A minibinder for the SpoIIAA-like protein of Mariprofundus

The binder covers a mostly helical patch on a SpoIIAA-like protein from Mariprofundus. Methionines, leucines and a tyrosine make this surface largely nonpolar, while the adjoining loops offer exposed backbone and several charged side chains.

Target sequence: MDFTATLDEENKRIVVKSKCILDLQVINSIRTEIVSHLEGREGWDVLVDHSESTLGDLRYPEMSNVAQETISKFVPLGVRRFALVVNVDDYGMGRMWELLTADKSSISTHAFKTVGQAIQYLDESE

Starting binder sequence: SLAVRNAVKKLTDKVVDGEVEVEADASDEAIIVIVRIEVPPGKLTKKDAEWLPFFLKDMAQKAVEKQGRKANGKVDSYTLKGTKMVIKIVVT

Modelled complex:
């Protein structure tokens, strides 16, 4: 199994944790899973934890495309914040993802090195 | 071209842990952006080097578009030699 998805009803967030080589198929599956769970759950947060995963052979145009497709699917759902946790070696690419997504919508996006930092971000008022 | 230079510099600083210099020169037909990066040994991965030029091309294009102009960015060239990377972007 490449990832798990868990609903945290108390904090209104979906938590996805992966342990795999991230390719387009896995990323698309994760997005589909999140969308299916968040229908009707406006204002929820998304935490995607890839800290135990590595990027596969994704090129920049593919990553840029995935980032835009993900935001386009999350905006109608009313997603509040999207926290992405990445492997330390992939943090530069995580920051690129954050900057690609920063001006696209109402969704606040941020990349982190640790789950703890991501949870602090999701727990902040604002 | 100062707005483009500043935008690219700010964004590059957020992504790269190292010294970053950016030049942006405008002509009648294009804005030429040169990004020079020096990082500590081992801090710039092969995938960073493959993604960064095209990421910065998109960011430079967006910076020009925010000025109300149509823009088409292109990575003209990039080099990586040891700890130094040089990226040339042309926005038309």
């Amino acid at each position: 199994m490449d990832f798990t998805a868990t609903l945290d009803e108390e904090n209104k967030r979906i938590v996805v944790k992966s342990k795999c080589i991230l390719d387009l198929q896995v990323i698309n599956s994760i997005r589909t899973e999140i969308v299916s769970h968040l229908e009707g759950r406006e204002g929820w947060d998304v935490l995607v934890d890839h800290s135990e995963s590595t990027l596969g052979d994704l090129r920049y145009p593919e990553m840029s495309n995935v980032a835009q497709e993900t935001i386009s699917k999350f905006v109608p759902l009313g997603v509040r914040r999207f926290a992405l946790v990445v492997n330390v070696d992939d943090y530069g690419m995580g920051r690129m993802w954050e900057l690609l997504t920063a001006d696209k919508s109402s969704i606040s996006t941020h990349a982190f090195k640790t789950v703890g930092q991501a949870i602090q971000y999701l727990d902040e008022s604002e | 071209s100062l707005a483009v230079r500043n935008a690219v510099k700010k964004l590059t600083d957020k992504v790269v842990d190292g010294e970053v210099e950016v030049e942006a020169d405008a002509s009648d037909e294009a804005i030429i952006v040169i990004v020079r990066i020096e990082v500590p040994p081992g801090k710039l991965t092969k995938k960073d080097a493959e993604w960064l030029p095209f990421f910065l091309k998109d960011m430079a294009q967006k910076a020009v578009e925010k000025q109300g102009r149509k823009a088409n960015g292109k990575v003209d060239s990039y080099t990586l030699k040891g700890t130094k990377m040089v990226i040339k972007i042309v926005v038309t």

The 92-residue binder meets the target with two helices. From helix 1, L11, K14 and V15 lie against the target's R95, M96 and L99. Along helix 2, K47, W51, F54, F55, D58 and K62 run from the target's L55–R59 loop, past Y60, to D103 and K104. All structures and shifts in binding described here come from computation, and none has been measured. Each trial alters the running best, initially the starting design, and is compared with it. Changes always refer to binder residues.

1. D48→K comes out ahead in the prediction. The aspartate, on helix 2, only grazes the target's G92, M93 and M96, whereas the lysine rests against M93. Lysine carries its charge at the end of a long hydrocarbon stem, which probably suits a methionine neighbour better than a carboxylate held close to the backbone. K48 is carried forward.

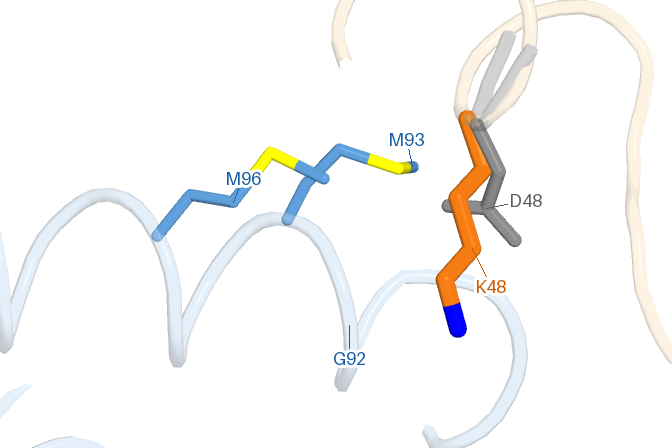
D48→K beside target G92, M93 and M96, with the old side chain in gray, the new one in orange and the target's residues in blue. The close-ups each come from a single predicted structure, whose polar contacts are dashed; the text goes by what most predictions agree on, which may be fewer bonds.

2. K48→E + F55→S is predicted to destabilize the complex severely. On helix 2, the glutamate keeps contact with the target's M93 and adds G92. The serine still touches the target's Y60 and M96 but cannot reach L99 as the phenylalanine does. Replacing a ring with a small polar group in such nonpolar surroundings is a likely cost, though it cannot be separated from the charge reversal at 48. Neither change is kept.

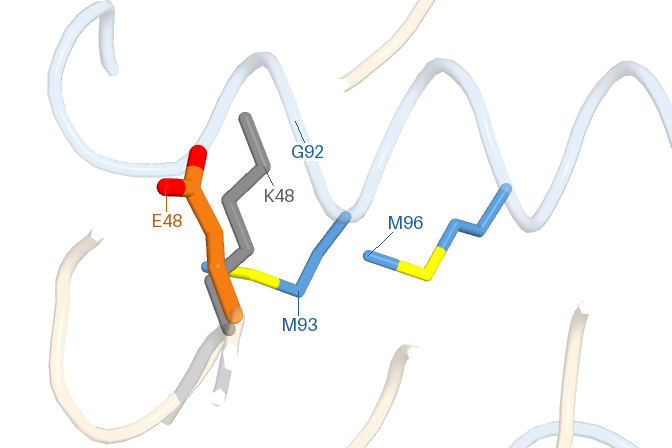
K48→E with target G92, M93 and M96.

3. F54→E leaves predicted affinity about where it was. Both side chains lean from helix 2 onto the target's Y60. The contact apparently does not require an aromatic ring, and the glutamate's methylenes may be enough to maintain it. The running best retains F54.

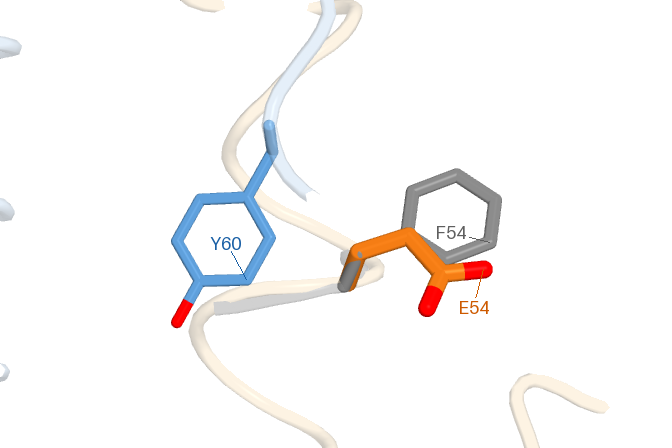
F54→E next to target Y60.

4. With L11→A, predicted affinity rises. The leucine on helix 1 sits against the target's L99, which the alanine hardly reaches, so the contacts do not explain the gain. Alanine's strong preference for helices may help, or the smaller side chain may let the surfaces settle together more easily. A11 joins K48 in the running best.

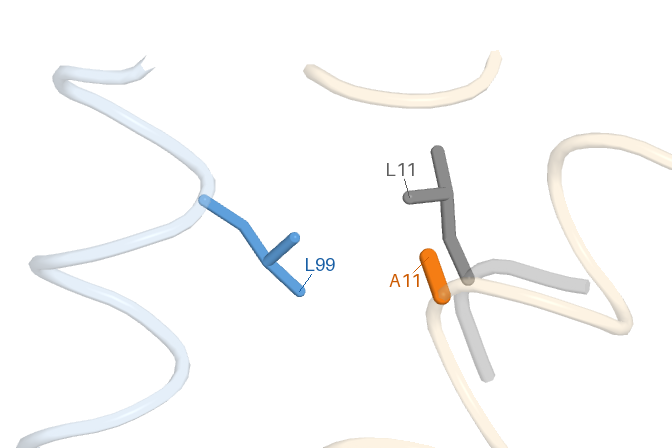
L11→A next to target L99.

5. K14→D makes no appreciable difference to the prediction. The lysine on helix 1 holds a positive charge near the target's R95, and the aspartate turns that into a salt bridge while staying in contact with L99. The binder's K62 also gains a hydrogen bond to the backbone of target L99. This looks favorable on paper, but a salt bridge near solvent may return little more than it costs to strip water from its partners. K14 stays.

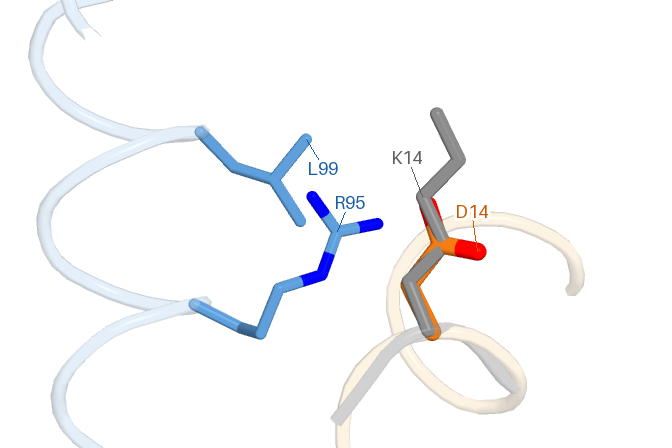
K14→D with target R95 and L99.

6. Predicted affinity falls with L52→K. The leucine on helix 2 lies against the target's M96, while the lysine only brushes it. Elsewhere, binder K47 loses its contact with target M93, and binder F55 picks up target L100. The likely problem is the exchange of a good nonpolar partner for M96 for a charged group that prefers water. L52 is retained.

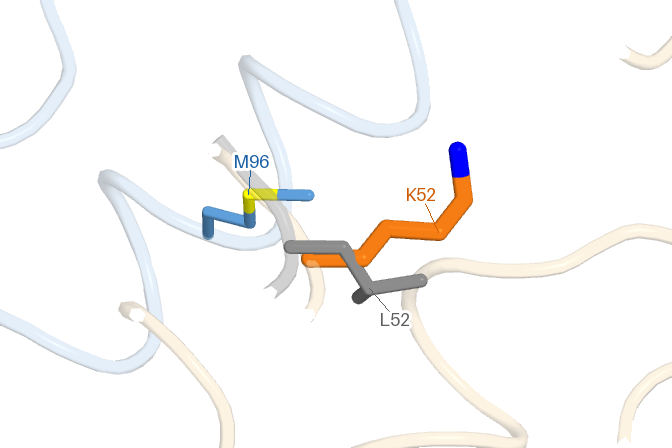
L52→K next to target M96.

7. W51→M comes out behind in the prediction. The tryptophan on helix 2 spreads across the target's L55, L58, R59, Y60, M63, M93 and M96, and forms a hydrogen bond to the backbone of L58. Methionine keeps the helical partners but lets go of the loop residues L55, L58 and R59, along with the hydrogen bond. New contacts from binder K47 to the target's L55 backbone and from binder F55 to target L100 do not make up the difference. Being hydrophobic seems insufficient here, and W51 stays.

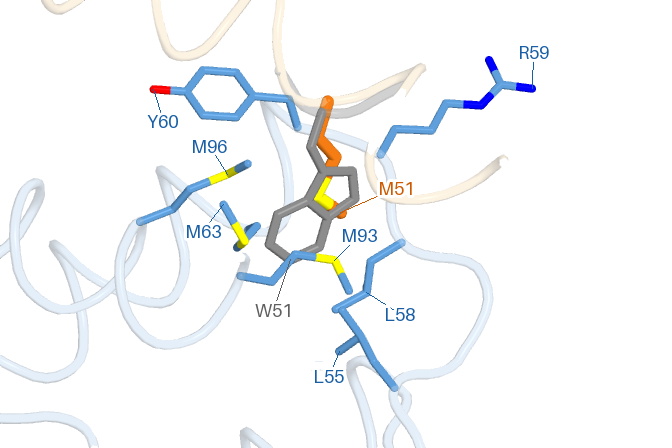
W51→M among target L55, L58, R59, Y60, M63, M93 and M96.

8. V15→T + E50→Y is predicted to destabilize the complex. On helix 1, threonine touches the target's R95 and M96 just as valine does. Position 50, on helix 2, has no lasting contact with the target in either form, and binder K47 gains a hydrogen bond to the target's L55 backbone. The contacts give no clear cause. A hydroxyl beside M96 could be unfavorable, or the loss of the glutamate could affect the binder's own helix. Both changes are dropped.

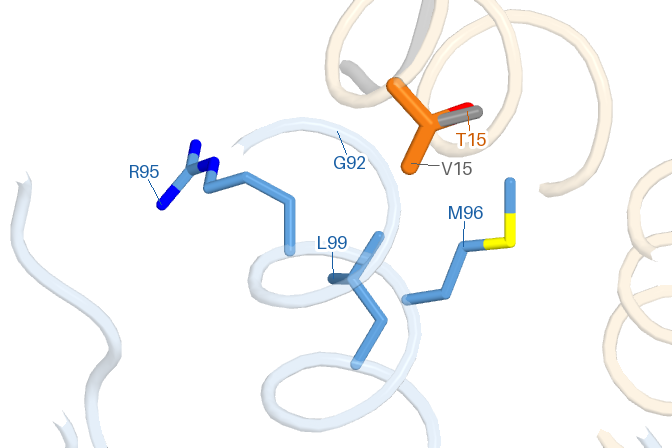
V15→T with target G92, R95, M96 and L99.

9. A11→V comes out level in the prediction. Valine restores the contact with the target's L99 that leucine once made, with no evident benefit. Since alanine beats leucine and valine matches alanine, modest size may matter more here than touching L99. The running best keeps A11.

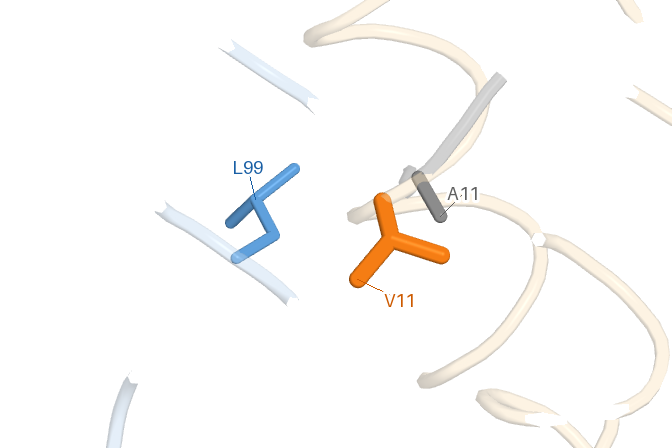
A11→V next to target L99.

10. Predicted affinity holds steady with D76→E. This position lies on strand 3, and neither acid makes a persistent contact with the target. A backbone hydrogen bond appears between binder K14 and target R95, without shifting the outcome. That is unsurprising for a conservative change away from the interface, and D76 remains.

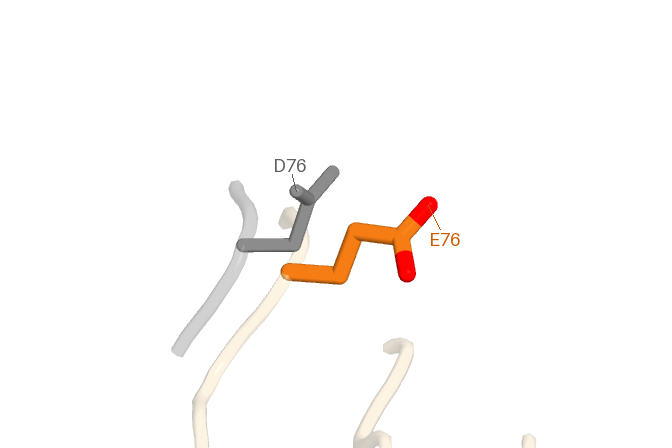
D76→E, with no target residue close enough to be drawn.

11. W51→Y is predicted to leave the complex about as stable as before. Tyrosine reaches the same target residues as tryptophan, including the loop, and preserves the hydrogen bond to the L58 backbone. Binder F55 also gains contact with target L100. Taken with the methionine result, this suggests that the site suits a broad aromatic side chain bearing a hydrogen-bond donor, which both indole and phenol supply. W51 stays in the running best.

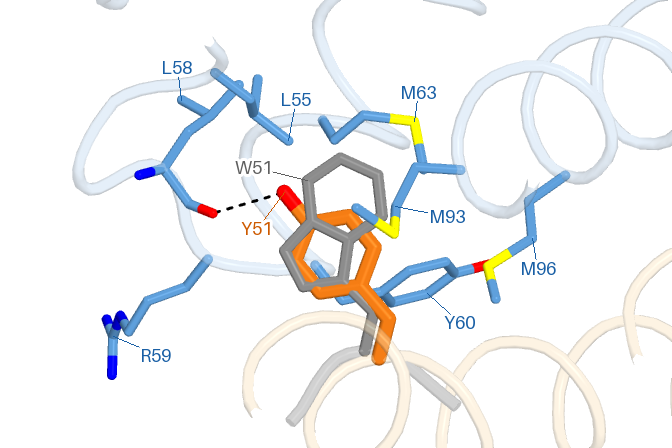
W51→Y among target L55, L58, R59, Y60, M63, M93 and M96.

12. S27→D has no clear effect on predicted binding. The residue sits in a binder loop, and neither serine nor aspartate engages the target in any sustained way. The added charge seems to be tolerated, but it is not carried forward.

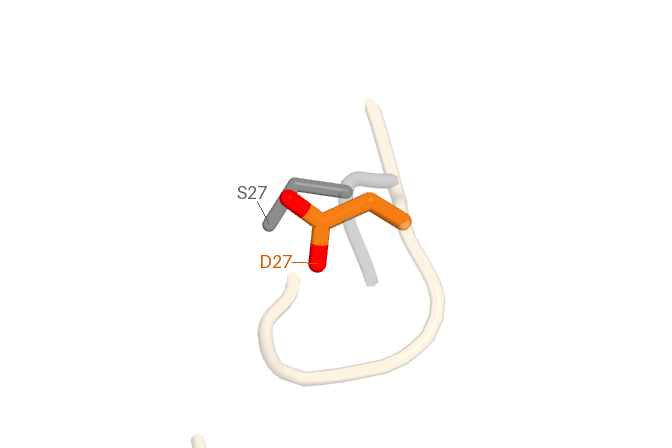
S27→D, with the old binder laid onto the new pose and no target residue close enough to be drawn.

13. K48→M + D58→N finishes about even with the running best in the prediction. Both positions are on helix 2. In the running best, K48 now only skims the target's G92, M93 and M96, and methionine makes firmer contact with G92 and M96. Meanwhile, the asparagine gives up the aspartate's hydrogen bond to target Y60 and most of its contact with that residue. A gain may be cancelling a loss, or both effects may be small. Neither change is kept.

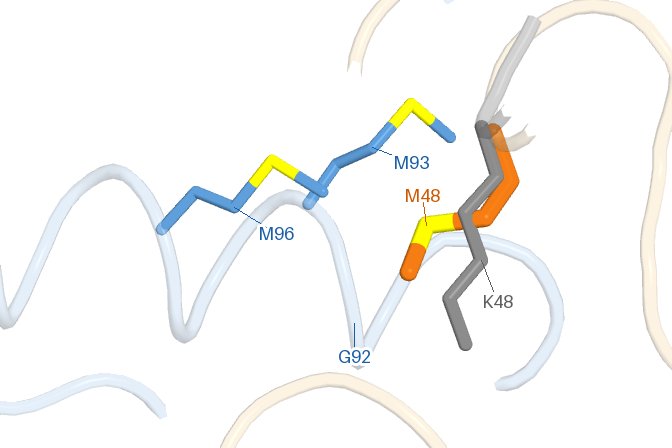
K48→M with target G92, M93 and M96.

14. With D58→Y, predicted affinity falls sharply. The aspartate lies against the target's Y60 and hydrogen-bonds to it. The tyrosine abandons Y60 for target L100, which binder F55 now touches too. Because the previous trial loses the same hydrogen bond without a net penalty, albeit alongside another change, that bond may not be the whole story. The bulk of the ring probably also fits poorly where a short polar side chain sits comfortably. D58 is retained.

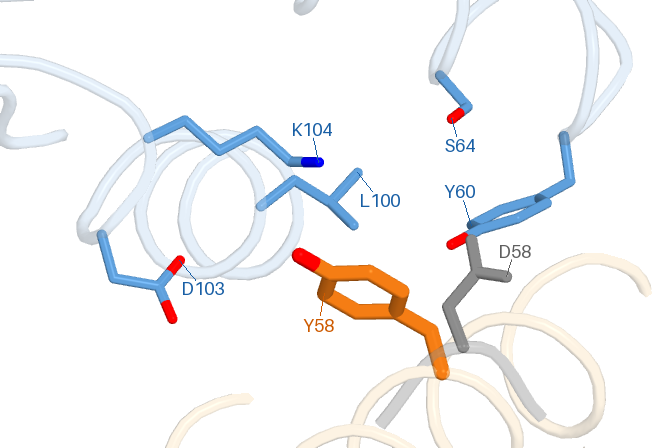
D58→Y with target Y60, S64, L100, D103 and K104.

15. E50→F + F55→Y comes out far behind in the prediction. The new phenylalanine reaches the target's R59, and the tyrosine keeps F55's partners on the target, Y60, M96 and L99. Binder K47 moves its hydrogen bond from the backbone of target G56 to that of L55 and gains a salt bridge to target D90, while binder F54 picks up target P61. These contacts do not account for so large a drop. Burying a hydroxyl at 55 is a plausible cost, but the other variant with a ring at 50 also falls behind, so either change could be responsible. Both are dropped.

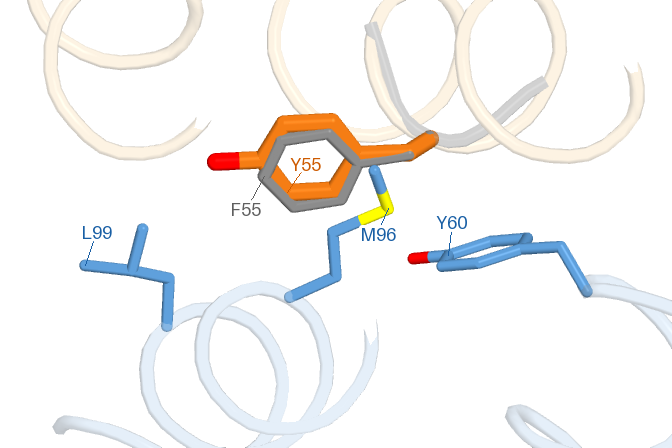
F55→Y with target Y60, M96 and L99.

16. K14→Y + K62→F is predicted to stabilize the complex. On helix 1, the tyrosine removes the positive charge near the target's R95 and lies along R95, E98 and L99, with a backbone hydrogen bond to R95 and a hydrogen bond to E98. On helix 2, K62 has only glancing contact with the target's L99 and A102 in the running best, whereas phenylalanine settles against L100 and K104. Both rings plausibly benefit from covering leucines and the hydrocarbon stems of charged residues, though the trial cannot apportion the gain. Both changes are carried forward.

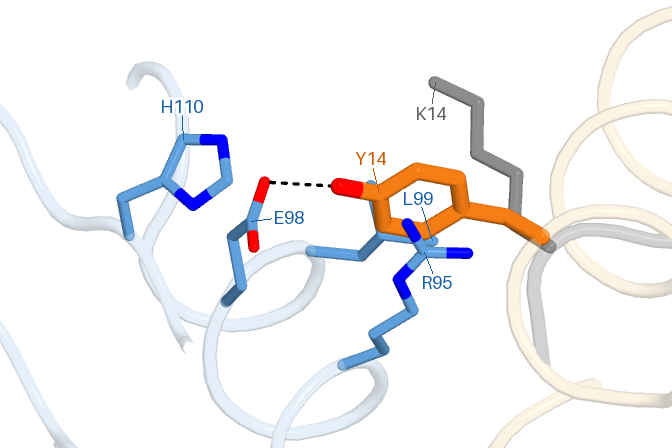
K14→Y with target R95, E98, L99 and H110.

The best design overall is that of trial 16, which differs from the start by L11→A + K14→Y + D48→K + K62→F. It comes out far ahead of the starting design in the prediction, and its interface is modelled with confidence.

Final binder sequence: SLAVRNAVKKATDYVVDGEVEVEADASDEAIIVIVRIEVPPGKLTKKKAEWLPFFLKDMAQFAVEKQGRKANGKVDSYTLKGTKMVIKIVVT

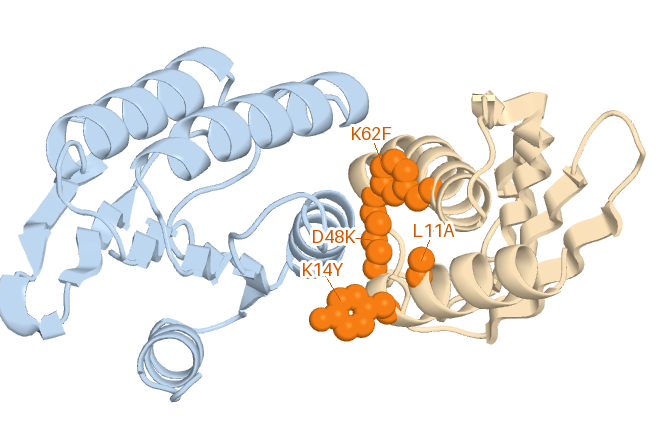
The whole final complex, with the target in pale blue, the binder in pale orange and the side chains that differ from the start as orange spheres.

Against this target, the predictions favor a binder whose second helix lays nonpolar side chains over the target's Y60, M93, M96 and L99. Binder position 51 has the widest reach and does best with tryptophan or tyrosine, either of which spans the helices and loop and hydrogen-bonds to the target's L58 backbone. Beside it, leucine is favored over lysine at 52. Phenylalanine is the safest choice at 55, although its replacements appear only in paired changes. Position 58 suits a short polar residue, with aspartate able to hydrogen-bond to target Y60.

Around that core, the predictions favor alanine or valine at binder position 11, lysine over aspartate at 48, and tyrosine at 14 together with phenylalanine at 62. Positions 27, 54 and 76 tolerate the acidic replacements tried, and a salt bridge from 14 to target R95 brings no evident advantage. The changes to avoid are methionine at 51, lysine at 52 and a bulky ring at 58. With less certainty, so are hydroxyl-bearing side chains at 15 or 55 and aromatic ones at 50.